Student: What are the two sequences, and where do they meet?

Tutor: The target is a DUF2622 domain-containing protein from the Parcubacteria group, possibly shown as just one domain.
Target: MSNYTVRVELHSAQYNPDFEILHSAMQNEGFSKLITSDNGKIYHLPRGEYTISTSENRSQVLKTTQRAVQKTGESAEILVTESAGRTWDGLSEKK
The binder is an antibody Fv, a VH and a VL, each numbered straight along its own chain.
Starting binder: VH: QVQLQQSGAELSKPGASVKMSCKASGYDFTDYYMHWIKQRPGQGLEWIGYIDPDNGKTEYNQNFKDKATLTADKSSSTAYMELSSLTSEDSAVYYCARASFEGAYWGQGTTLTVSS VL: DIQLTQSPSSLAVSAGDNVTMSCKSSQSLLYKSSGRIDLAWYQQKPGQSPKLLIYWASTRASGVPDRFTGSGSGTDFTLTISRVQVEDLAIYYCHQFLSGPTFGGGTKLEIK

Co-folded model of the target and the binder:
């Protein structure tokens, strides 16, 4: 099992970009917009950032992400990172 | 539960400015655009503009470019709209609404009365 | 700007009737990249905020009864309410979100 962080930047010509479609499609593929700290607190990731724990490699994770982006009908920039660890500042805690 | 709680009714004089608020809860404030909509008494709905709380980007209806200023405070999950140079034409109910059509959420509205 | 023209401006019907109202757009609301139609219908009951009924021209929002049906494509759109109930007393607005979001002038529905 490896931890991945995925960044998706949608390119939309609409005044209401399809963020909700992207979020739903990523969630259906097993991604989360939440991250858990070492002390068990849960935080919201920034818009367009997702996590997944999987046995798949980076190329397979990218392909899964592309499938989710395709449902939005938008083009996007995608970055997949296999994470050795993560740290953050300024994220909102999930209540 | 996604909620948008708007500030209370305002009574203002012509030429003044007013700033109203829209506090979001139940979701990540920065994930969605926040829209503002005007409704005059007995009239339809008019889009004012939006703010992207993630980066502060705004776009305005041409009719409101010199009237409305939209801001957002990430730390308080609150969007703001300031209306300047008030006239009686600005008397209306103003709504904030989350920029999502699959789960669109609207505030309860803020009534502004501008009396001469 | 994309203009939305709703008709009729008002109508009154009896409970149990079927009603149809129209929304016409000054240009196509098809977003070619997604293949979706960027048209929604809102219901506004007296003293309340607007409530989303239909998006993408024909998709019902969560919790909306199936007696509300949206249809149409291109520039011509229809909201149909079958077996109208007393609580359907409201003004109905169409809304486009393809470019510079705009609303139609509304159709007021009254129940006799």
């Amino acid at each position: 099992m490896s931890n991945y962080t995925v960044r998706v930047e949608l390119h939309s010509a609409q005044y209401n970009p399809d963020f909700e479609i992207l979020h739903s499609a990523m969630q259906n593929e097993g991604f989360s917009k939440l991250i858990t700290s070492d002390n068990g607190k849960i935080y919201h990731l920034p818009r367009g950032e997702y996590t997944i724990s999987t046995s798949e490699n980076r190329s397979q994770v990218l392909k899964t992400t592309q499938r989710a982006v395709q449902k939005t009908g938008e083009s996007a920039e995608i970055l997949v990172t296999e994470s050795a660890g993560r740290t953050w500042d300024g994220l909102s805690e999930k209540k | 539960q996604v909620q948008l709680q708007q500030s209370g009714a305002e009574l203002s004089k012509p030429g003044a400015s007013v700033k109203m608020s829209c506090k979001a809860s139940g979701y990540d404030f920065t994930d969605y655009y926040m829209h503002w909509i005007k409704q005059r008494p007995g009239q339809g709905l008019e889009w004012i503009g939006y703010i992207d709380p993630d980066n502060g980007k705004t776009e305005y209806n041409q009719n409101f470019k010199d009237k409305a200023t939209l801001t957002a405070d990430k730390s308080s999950s609150t969007a703001y709209m300031e209306l300047s140079s008030l006239t009686s034409e600005d008397s209306a109910v103003y709504y904030c609404a989350r920029a999502s059509f699959e789960g669109a959420y609207w505030g309860q509205g803020t009534t502004l009365t501008v009396s001469s | 700007d994309i203009q939305l023209t709703q008709s009729p401006s008002s109508l009154a019907v009896s409970a149990g009737d079927n009603v149809t109202m129209s929304c016409k757009s000054s240009q196509s609301l098809l977003y070619k990249s997604s293949g979706r139609i960027d048209l929604a219908w809102y219901q506004q009951k007296p003293g309340q905020s607007p409530k989303l009924l239909i998006y993408w021209a024909s998709t019902r929002a969560s919790g909306v009864p199936d007696r509300f049906t949206g249809s149409g494509s291109g520039t011509d759109f229809t909201l149909t309410i079958s077996r109208v109930q007393v609580e359907d007393l409201a003004i109905y607005y169409c809304h486009q979100f393809l470019s510079g979001p705009t609303f139609g002038g509304g159709t007021k529905l009254e129940i006799k």
The site is a target loop, S12 to D18, running into a helix with F19, E20, I21 and H23. K33, R47 and the stretch T72 to E74 lie alongside. In the starting model, VH D31 forms a salt bridge with K33, VH D52 and D54 do so with R47, and VH Y33, VH Y50 and VL P101 pack on Y15. Every structure and every binding outcome discussed here is computed, not measured in a laboratory.

Student: Take VH H35->R first. H35 is in CDR-H1 and only grazes target residues Y15 and N16. If this substitution were adopted, is it predicted to be worth keeping for binding?

Tutor: No, predicted binding declines sharply, so the starting design remains the running best. The model finds no dependable placement for R35. A likely reason is that a longer, charged side chain doesn't suit a spot where histidine made only light contact.

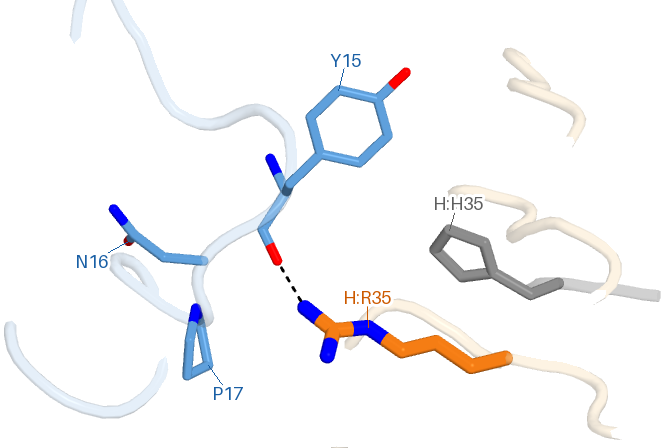
VH H35->R, with the old side chain in gray, the new one in orange and target residues Y15, N16 and P17 in blue. In every panel, a dashed line is a polar contact in that particular model; the discussion ignores those that don't recur across predictions.

Student: Next is VL L98->D, in CDR-L3. L98 lightly touches target residues A13, Q14 and Y15. Would the binder be predicted to bind better or worse after it?

Tutor: Worse, according to the prediction, and the running best is unchanged. D98 has no reliably modelled position against the target. Swapping a greasy side chain for a charged one may cost the light contact leucine had, though the contacts say little more.

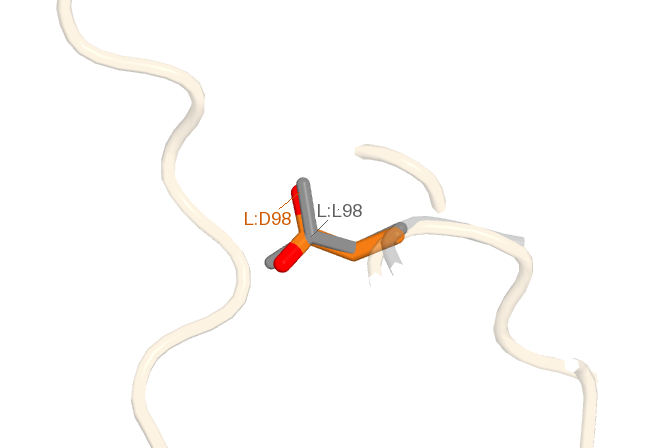
VL L98->D, with the mutant laid onto the earlier design's pose and no target residue close enough to be drawn.

Student: Say we engineer VH A104->Y into the binder. A104 is in CDR-H3 but has no steady contact with the target. Is a gain, a loss or no real change in binding predicted?

Tutor: A gain is predicted, and this mutant becomes the running best. Y104 has no steady target contact either, so any benefit is probably indirect. Elsewhere, the backbone of VH T30 now hydrogen-bonds to R47, VH D31 to H23 and VH Y32 to E20. In exchange, VH D28 loses its packing on H44, VH S100 its hydrogen bond to E20 and VL W56 its packing on I21. Perhaps the bulkier aromatic ring helps settle the binder's own loops, but the contacts can't confirm that.

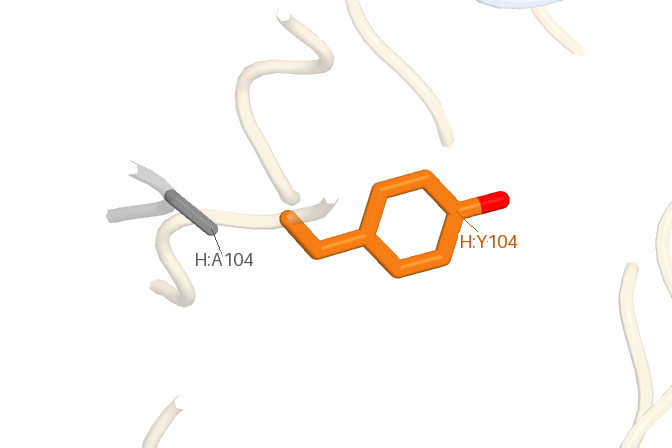
VH A104->Y, with the old binder laid onto the new pose and no target residue close enough to be drawn.

Student: With Y104 in place, consider VH D31->R. D31 in CDR-H1 hydrogen-bonds to target H23 and forms a salt bridge with K33. Is binding predicted to be enhanced in this mutant?

Tutor: No, it is predicted to be strongly diminished, and the Y104 design stays the running best. R31 finds a new partner, packing on E20 and forming a salt bridge with it, while VH Y33 gains packing on F19. That doesn't appear to make up for the lost negative charge, which suited K33.

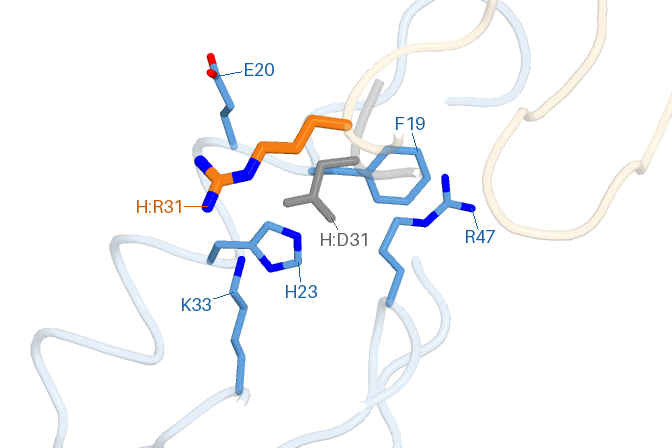
VH D31->R, drawn with target residues F19, E20, H23, K33 and R47.

Student: VH Y50->L is in CDR-H2, where Y50 packs on target Y15. If adopted, would it be expected to be worth keeping?

Tutor: No, binding is predicted to decline, and the running best stands. L50 still packs on Y15, so contact alone isn't the issue. Leucine is greasy but has no aromatic ring, and that ring may be what suits Y15.

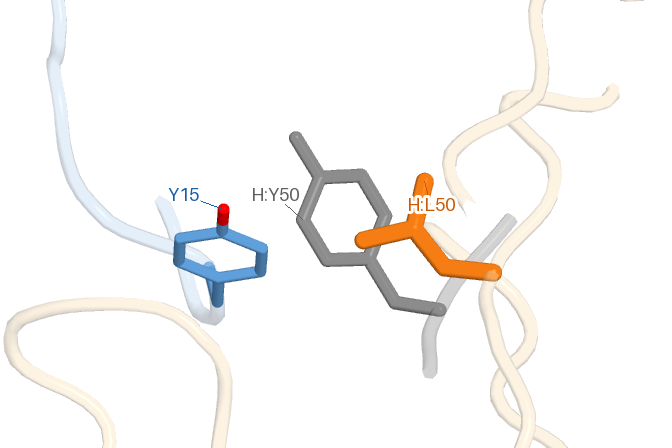
VH Y50->L, drawn with target residue Y15.

Student: VH A99->S is a small substitution in CDR-H3, where A99 packs on target N16. Is the binder predicted to bind better or worse after it?

Tutor: Much worse, by the prediction, so the running best holds. Yet S99 keeps the packing on N16 and adds a hydrogen bond to it. VH R98 also gains a salt bridge with E20 and VH S100 a hydrogen bond to E20, while VH Y32 loses its own. The contacts don't explain so large a drop; they show only that more polar contacts needn't mean better predicted binding.

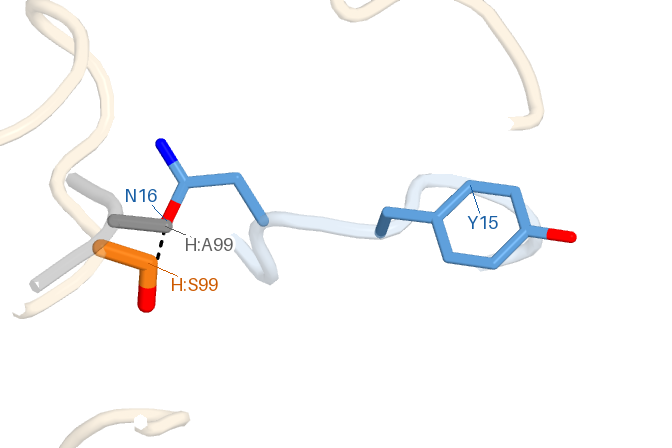
VH A99->S, drawn with target residues Y15 and N16.

Student: Suppose VH S100->L is built into CDR-H3. In the running best, S100 reaches target N16 through a backbone hydrogen bond. Gain, loss or no real change, as predicted?

Tutor: No real change is predicted, so the substitution isn't carried forward. L100 keeps the same backbone hydrogen bond to N16. Since that contact doesn't depend on the side chain, it is plausible that leucine neither helps nor hurts.

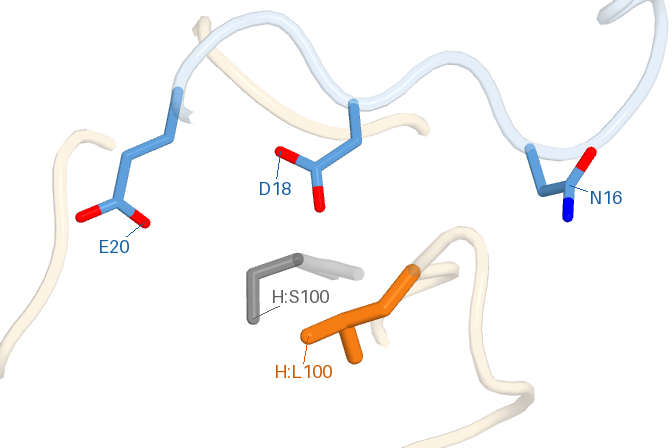
VH S100->L, drawn with target residues N16, D18 and E20.

Student: In CDR-L3, VL P101 packs on target Y15. Is binding to the target predicted to be enhanced by the P101->I mutant?

Tutor: No, it is predicted to fall a long way, and the running best is kept. The model can't place I101 with confidence. Isoleucine is also greasy, so a loss of hydrophobic character can't be the reason; proline's compact, rigid ring may matter here.

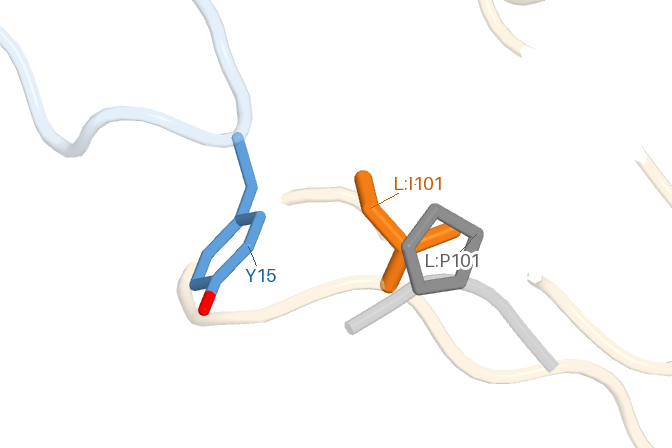
VL P101->I, drawn with target residue Y15.

Student: VH D52->E keeps the negative charge in CDR-H2, where D52 forms a salt bridge with target R47. If adopted, is it predicted to be worth keeping?

Tutor: No, a large decline in binding is predicted, and the running best doesn't move. E52 has no trustworthy position, and the salt bridge is no longer seen. The charge is the same, so the likely culprit is glutamate's extra length.

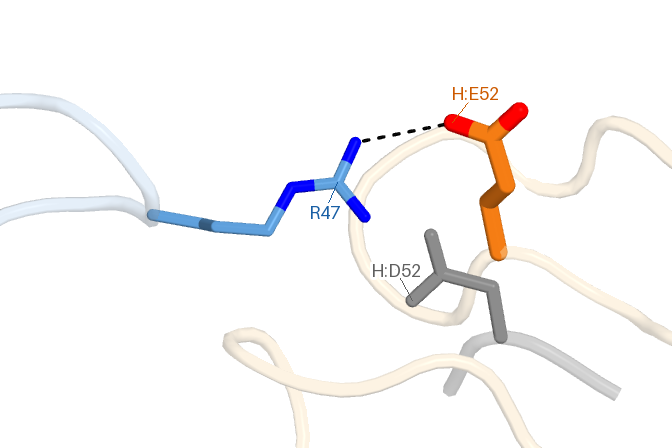
VH D52->E, drawn with target residue R47.

Student: Back to CDR-H2 and the tyrosine that packs on target Y15, now with VH Y50->R. Would this mutant be predicted to bind better or worse?

Tutor: Far worse, on the model's reckoning, so Y50 stays in the running best. R50 can't be placed with confidence, and the packing on Y15 goes. Arginine brings a positive charge and no aromatic ring, a poor replacement if the ring is what counts.

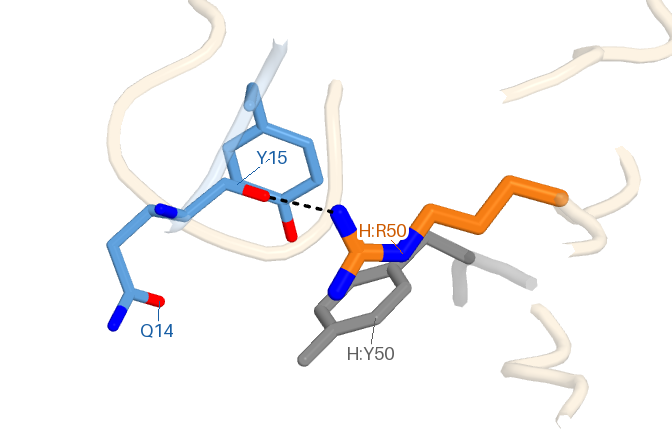
VH Y50->R, drawn with target residues Q14 and Y15.

Student: Now VH Y32->R, in CDR-H1. Y32 hydrogen-bonds to target E20. Is a gain, a loss or no real change in binding predicted?

Tutor: A loss is predicted, and the running best remains. R32 forms a salt bridge with D18 but gives up the hydrogen bond to E20, and VH D31 now sits near E20 with the same negative charge. One new charge pair may not repay losing tyrosine's mix of ring and hydroxyl.

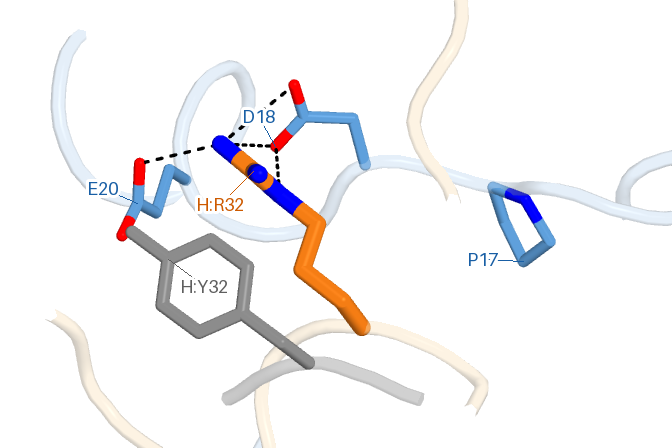
VH Y32->R, drawn with target residues P17, D18 and E20.

Student: S100 in CDR-H3 makes that backbone hydrogen bond to target N16. Is binding predicted to be enhanced by the VH S100->Y mutant?

Tutor: No, it is predicted to be diminished, leaving the running best as it was. Y100 packs on E20, VH D28 on H44, and VH Y32 on F19 and H23. But the backbone bond to N16 is gone, as are the one from VH T30 to R47 and the packing of VH H35 on Y15. Tyrosine's size may push neighbors out of place; the smaller leucine kept the N16 bond.

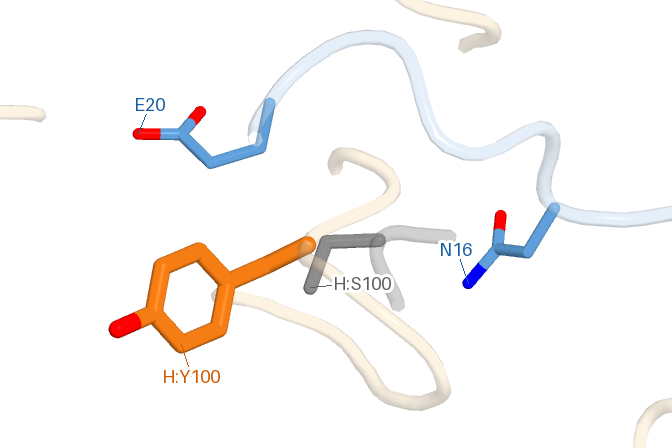
VH S100->Y, drawn with target residues N16 and E20.

Student: VH Y50->S strips the side chain that packs on target Y15 down to a small hydroxyl. If adopted, is it expected to be worth keeping?

Tutor: No, predicted binding declines, and the running best is unchanged. S50 makes no steady contact with the target. Serine is probably too small to replace the packing on Y15.

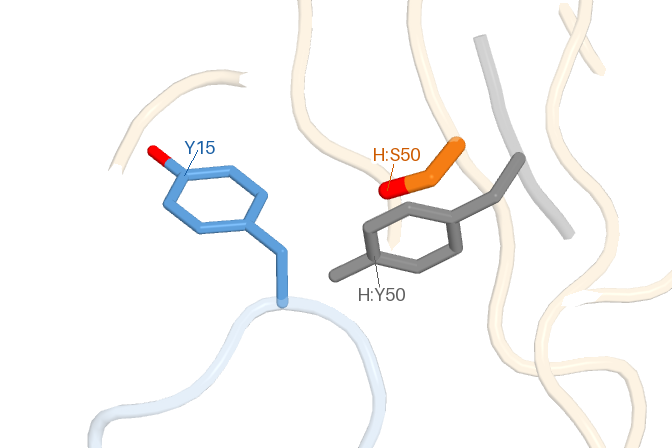
VH Y50->S, drawn with target residue Y15.

Student: VL S99->D is in CDR-L3, where S99 only brushes target Y15. Would binding be predicted to get better or worse?

Tutor: Neither; it should be similar, so the running best keeps S99. D99 brushes Y15 just as lightly, though the backbone of neighboring VL G100 gains a hydrogen bond to Y15. With so little contact at stake, the added charge seems to matter little.

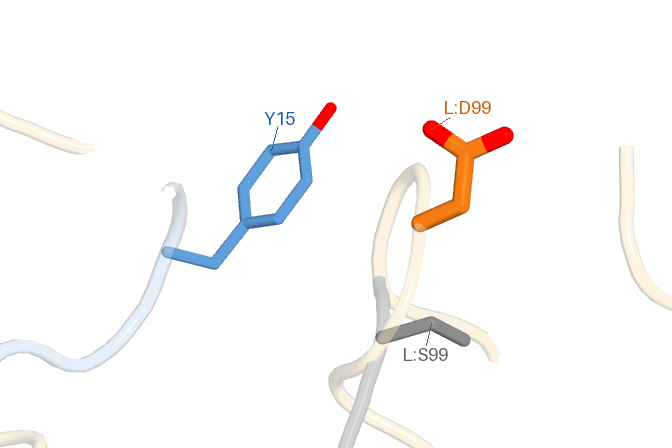
VL S99->D, drawn with target residue Y15.

Student: Say VL Y31->R goes into CDR-L1. Y31 packs on target E74 and hydrogen-bonds to it. Gain, loss or no real change, as predicted?

Tutor: A gain is predicted, and this mutant, which also carries VH Y104, becomes the running best. The R31 side chain leaves E74 and hydrogen-bonds to the backbone of S12. VH D31 gains packing on E20, and the backbone of VL G100 a hydrogen bond to Y15. Arginine's long, polar side chain may suit the exposed backbone of this loop.

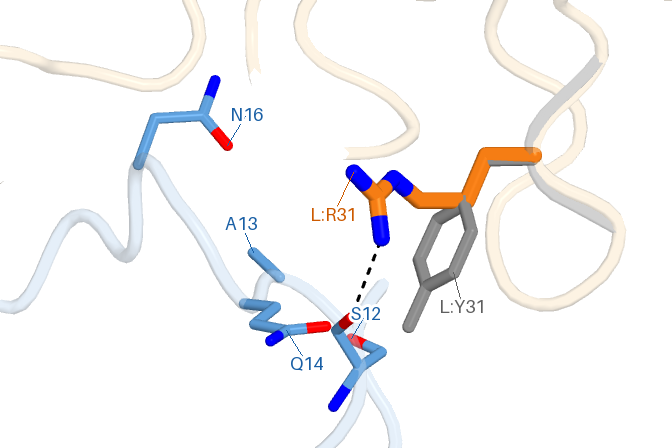
VL Y31->R, with the old binder laid onto the new pose and target residues S12, A13, Q14 and N16 drawn.

Student: In this new running best, VH D31 bonds backbone to backbone with target F19, packs on F19 and E20, and hydrogen-bonds to H23. Is binding predicted to be enhanced by D31->H?

Tutor: No, diminished, according to the prediction, so D31 stays. H31 keeps the backbone bond, packs on F19, E20, H23 and R47, and hydrogen-bonds to E20 and K33. Meanwhile VH Y32 loses its hydrogen bond to E20, and VL R31 swaps its bond to S12 for packing on A13. Despite the busier contacts, losing aspartate's negative charge near H23, K33 and R47 may be what costs it.

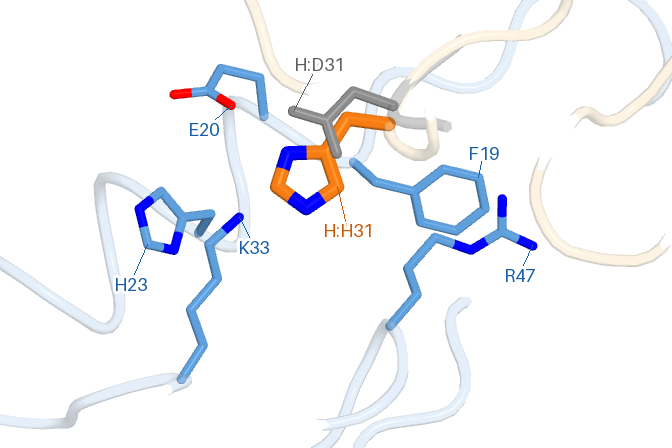
VH D31->H, drawn with target residues F19, E20, H23, K33 and R47.

Student: VH D31->G removes that side chain altogether. If adopted, is it predicted to be worth keeping?

Tutor: No, binding is predicted to drop heavily, and the running best stands. G31 keeps only the backbone bond to F19, and VL R36 loses its hydrogen bond to the backbone of T72. The backbone contact evidently isn't enough in the model; the acidic side chain seems to matter.

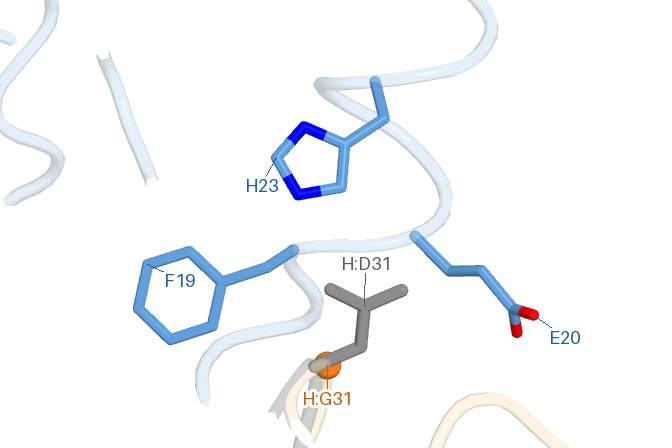
VH D31->G, drawn with target residues F19, E20 and H23.

Student: VH D54 in CDR-H2 packs on target R47 and forms a salt bridge with it. Is the binder predicted to bind better or worse after D54->R?

Tutor: Far worse, as predicted, so D54 is retained. R54 still packs on R47, but the salt bridge has become a meeting of two positive charges, which probably repel. VH D31 also loses its backbone bond to F19 and its packing on E20, and VH Y32 its packing on D18.

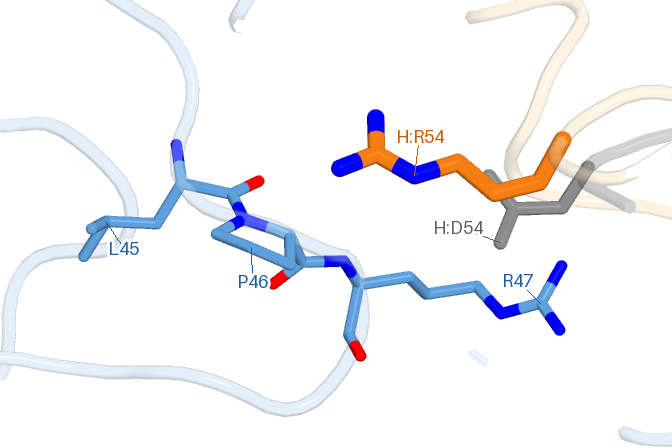
VH D54->R, drawn with target residues L45, P46 and R47.

Student: Which design stands as the overall best?

Tutor: The starting binder with two substitutions, VH A104->Y and VL Y31->R. It is predicted to bind far better than the start, though confidence in its modelled interface is only moderate and real binding is unknown.
Final binder: VH: QVQLQQSGAELSKPGASVKMSCKASGYDFTDYYMHWIKQRPGQGLEWIGYIDPDNGKTEYNQNFKDKATLTADKSSSTAYMELSSLTSEDSAVYYCARASFEGYYWGQGTTLTVSS VL: DIQLTQSPSSLAVSAGDNVTMSCKSSQSLLRKSSGRIDLAWYQQKPGQSPKLLIYWASTRASGVPDRFTGSGSGTDFTLTISRVQVEDLAIYYCHQFLSGPTFGGGTKLEIK

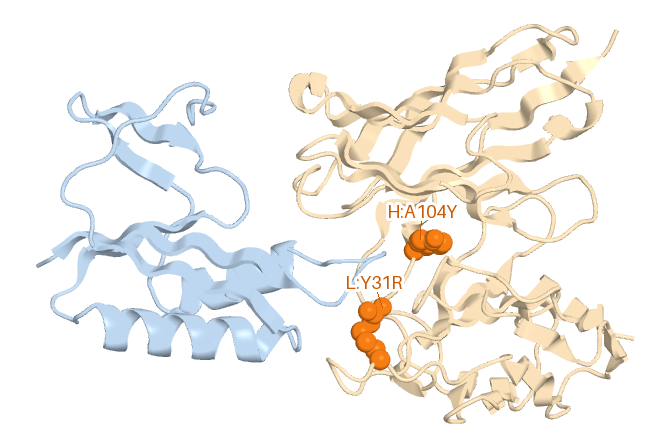
The whole final complex, with the target in pale blue, the binder in pale orange and the side chains that differ from the start as orange spheres.

Student: What does this target want from a binder?

Tutor: The predictions favor short acids facing its positive patch. Aspartate at VH 52 and 54 pairs with R47, and neither a longer acid at 52 nor a positive charge at 54 is favored. Aspartate at VH 31 also beats arginine, histidine and glycine.

Around Y15, they favor tyrosine at VH 50 over leucine, serine or arginine, and proline at VL 101 over isoleucine. Tyrosine at VH 32 is preferred to arginine, and alanine at VH 99 to serine, though the contacts leave that second preference unexplained. VH 100 tolerates leucine but not tyrosine, while VL 99 accepts serine or aspartate about equally.

Arginine is worth avoiding at the VH positions where it was tried, 31, 32, 35, 50 and 54, yet it is favored at VL 31, where it can reach the backbone of S12. Aspartate is best kept away from VL 98. Tyrosine at VH 104 is favored without touching the target steadily, so a useful position need not be a contact, and a new contact is no guarantee of better predicted binding.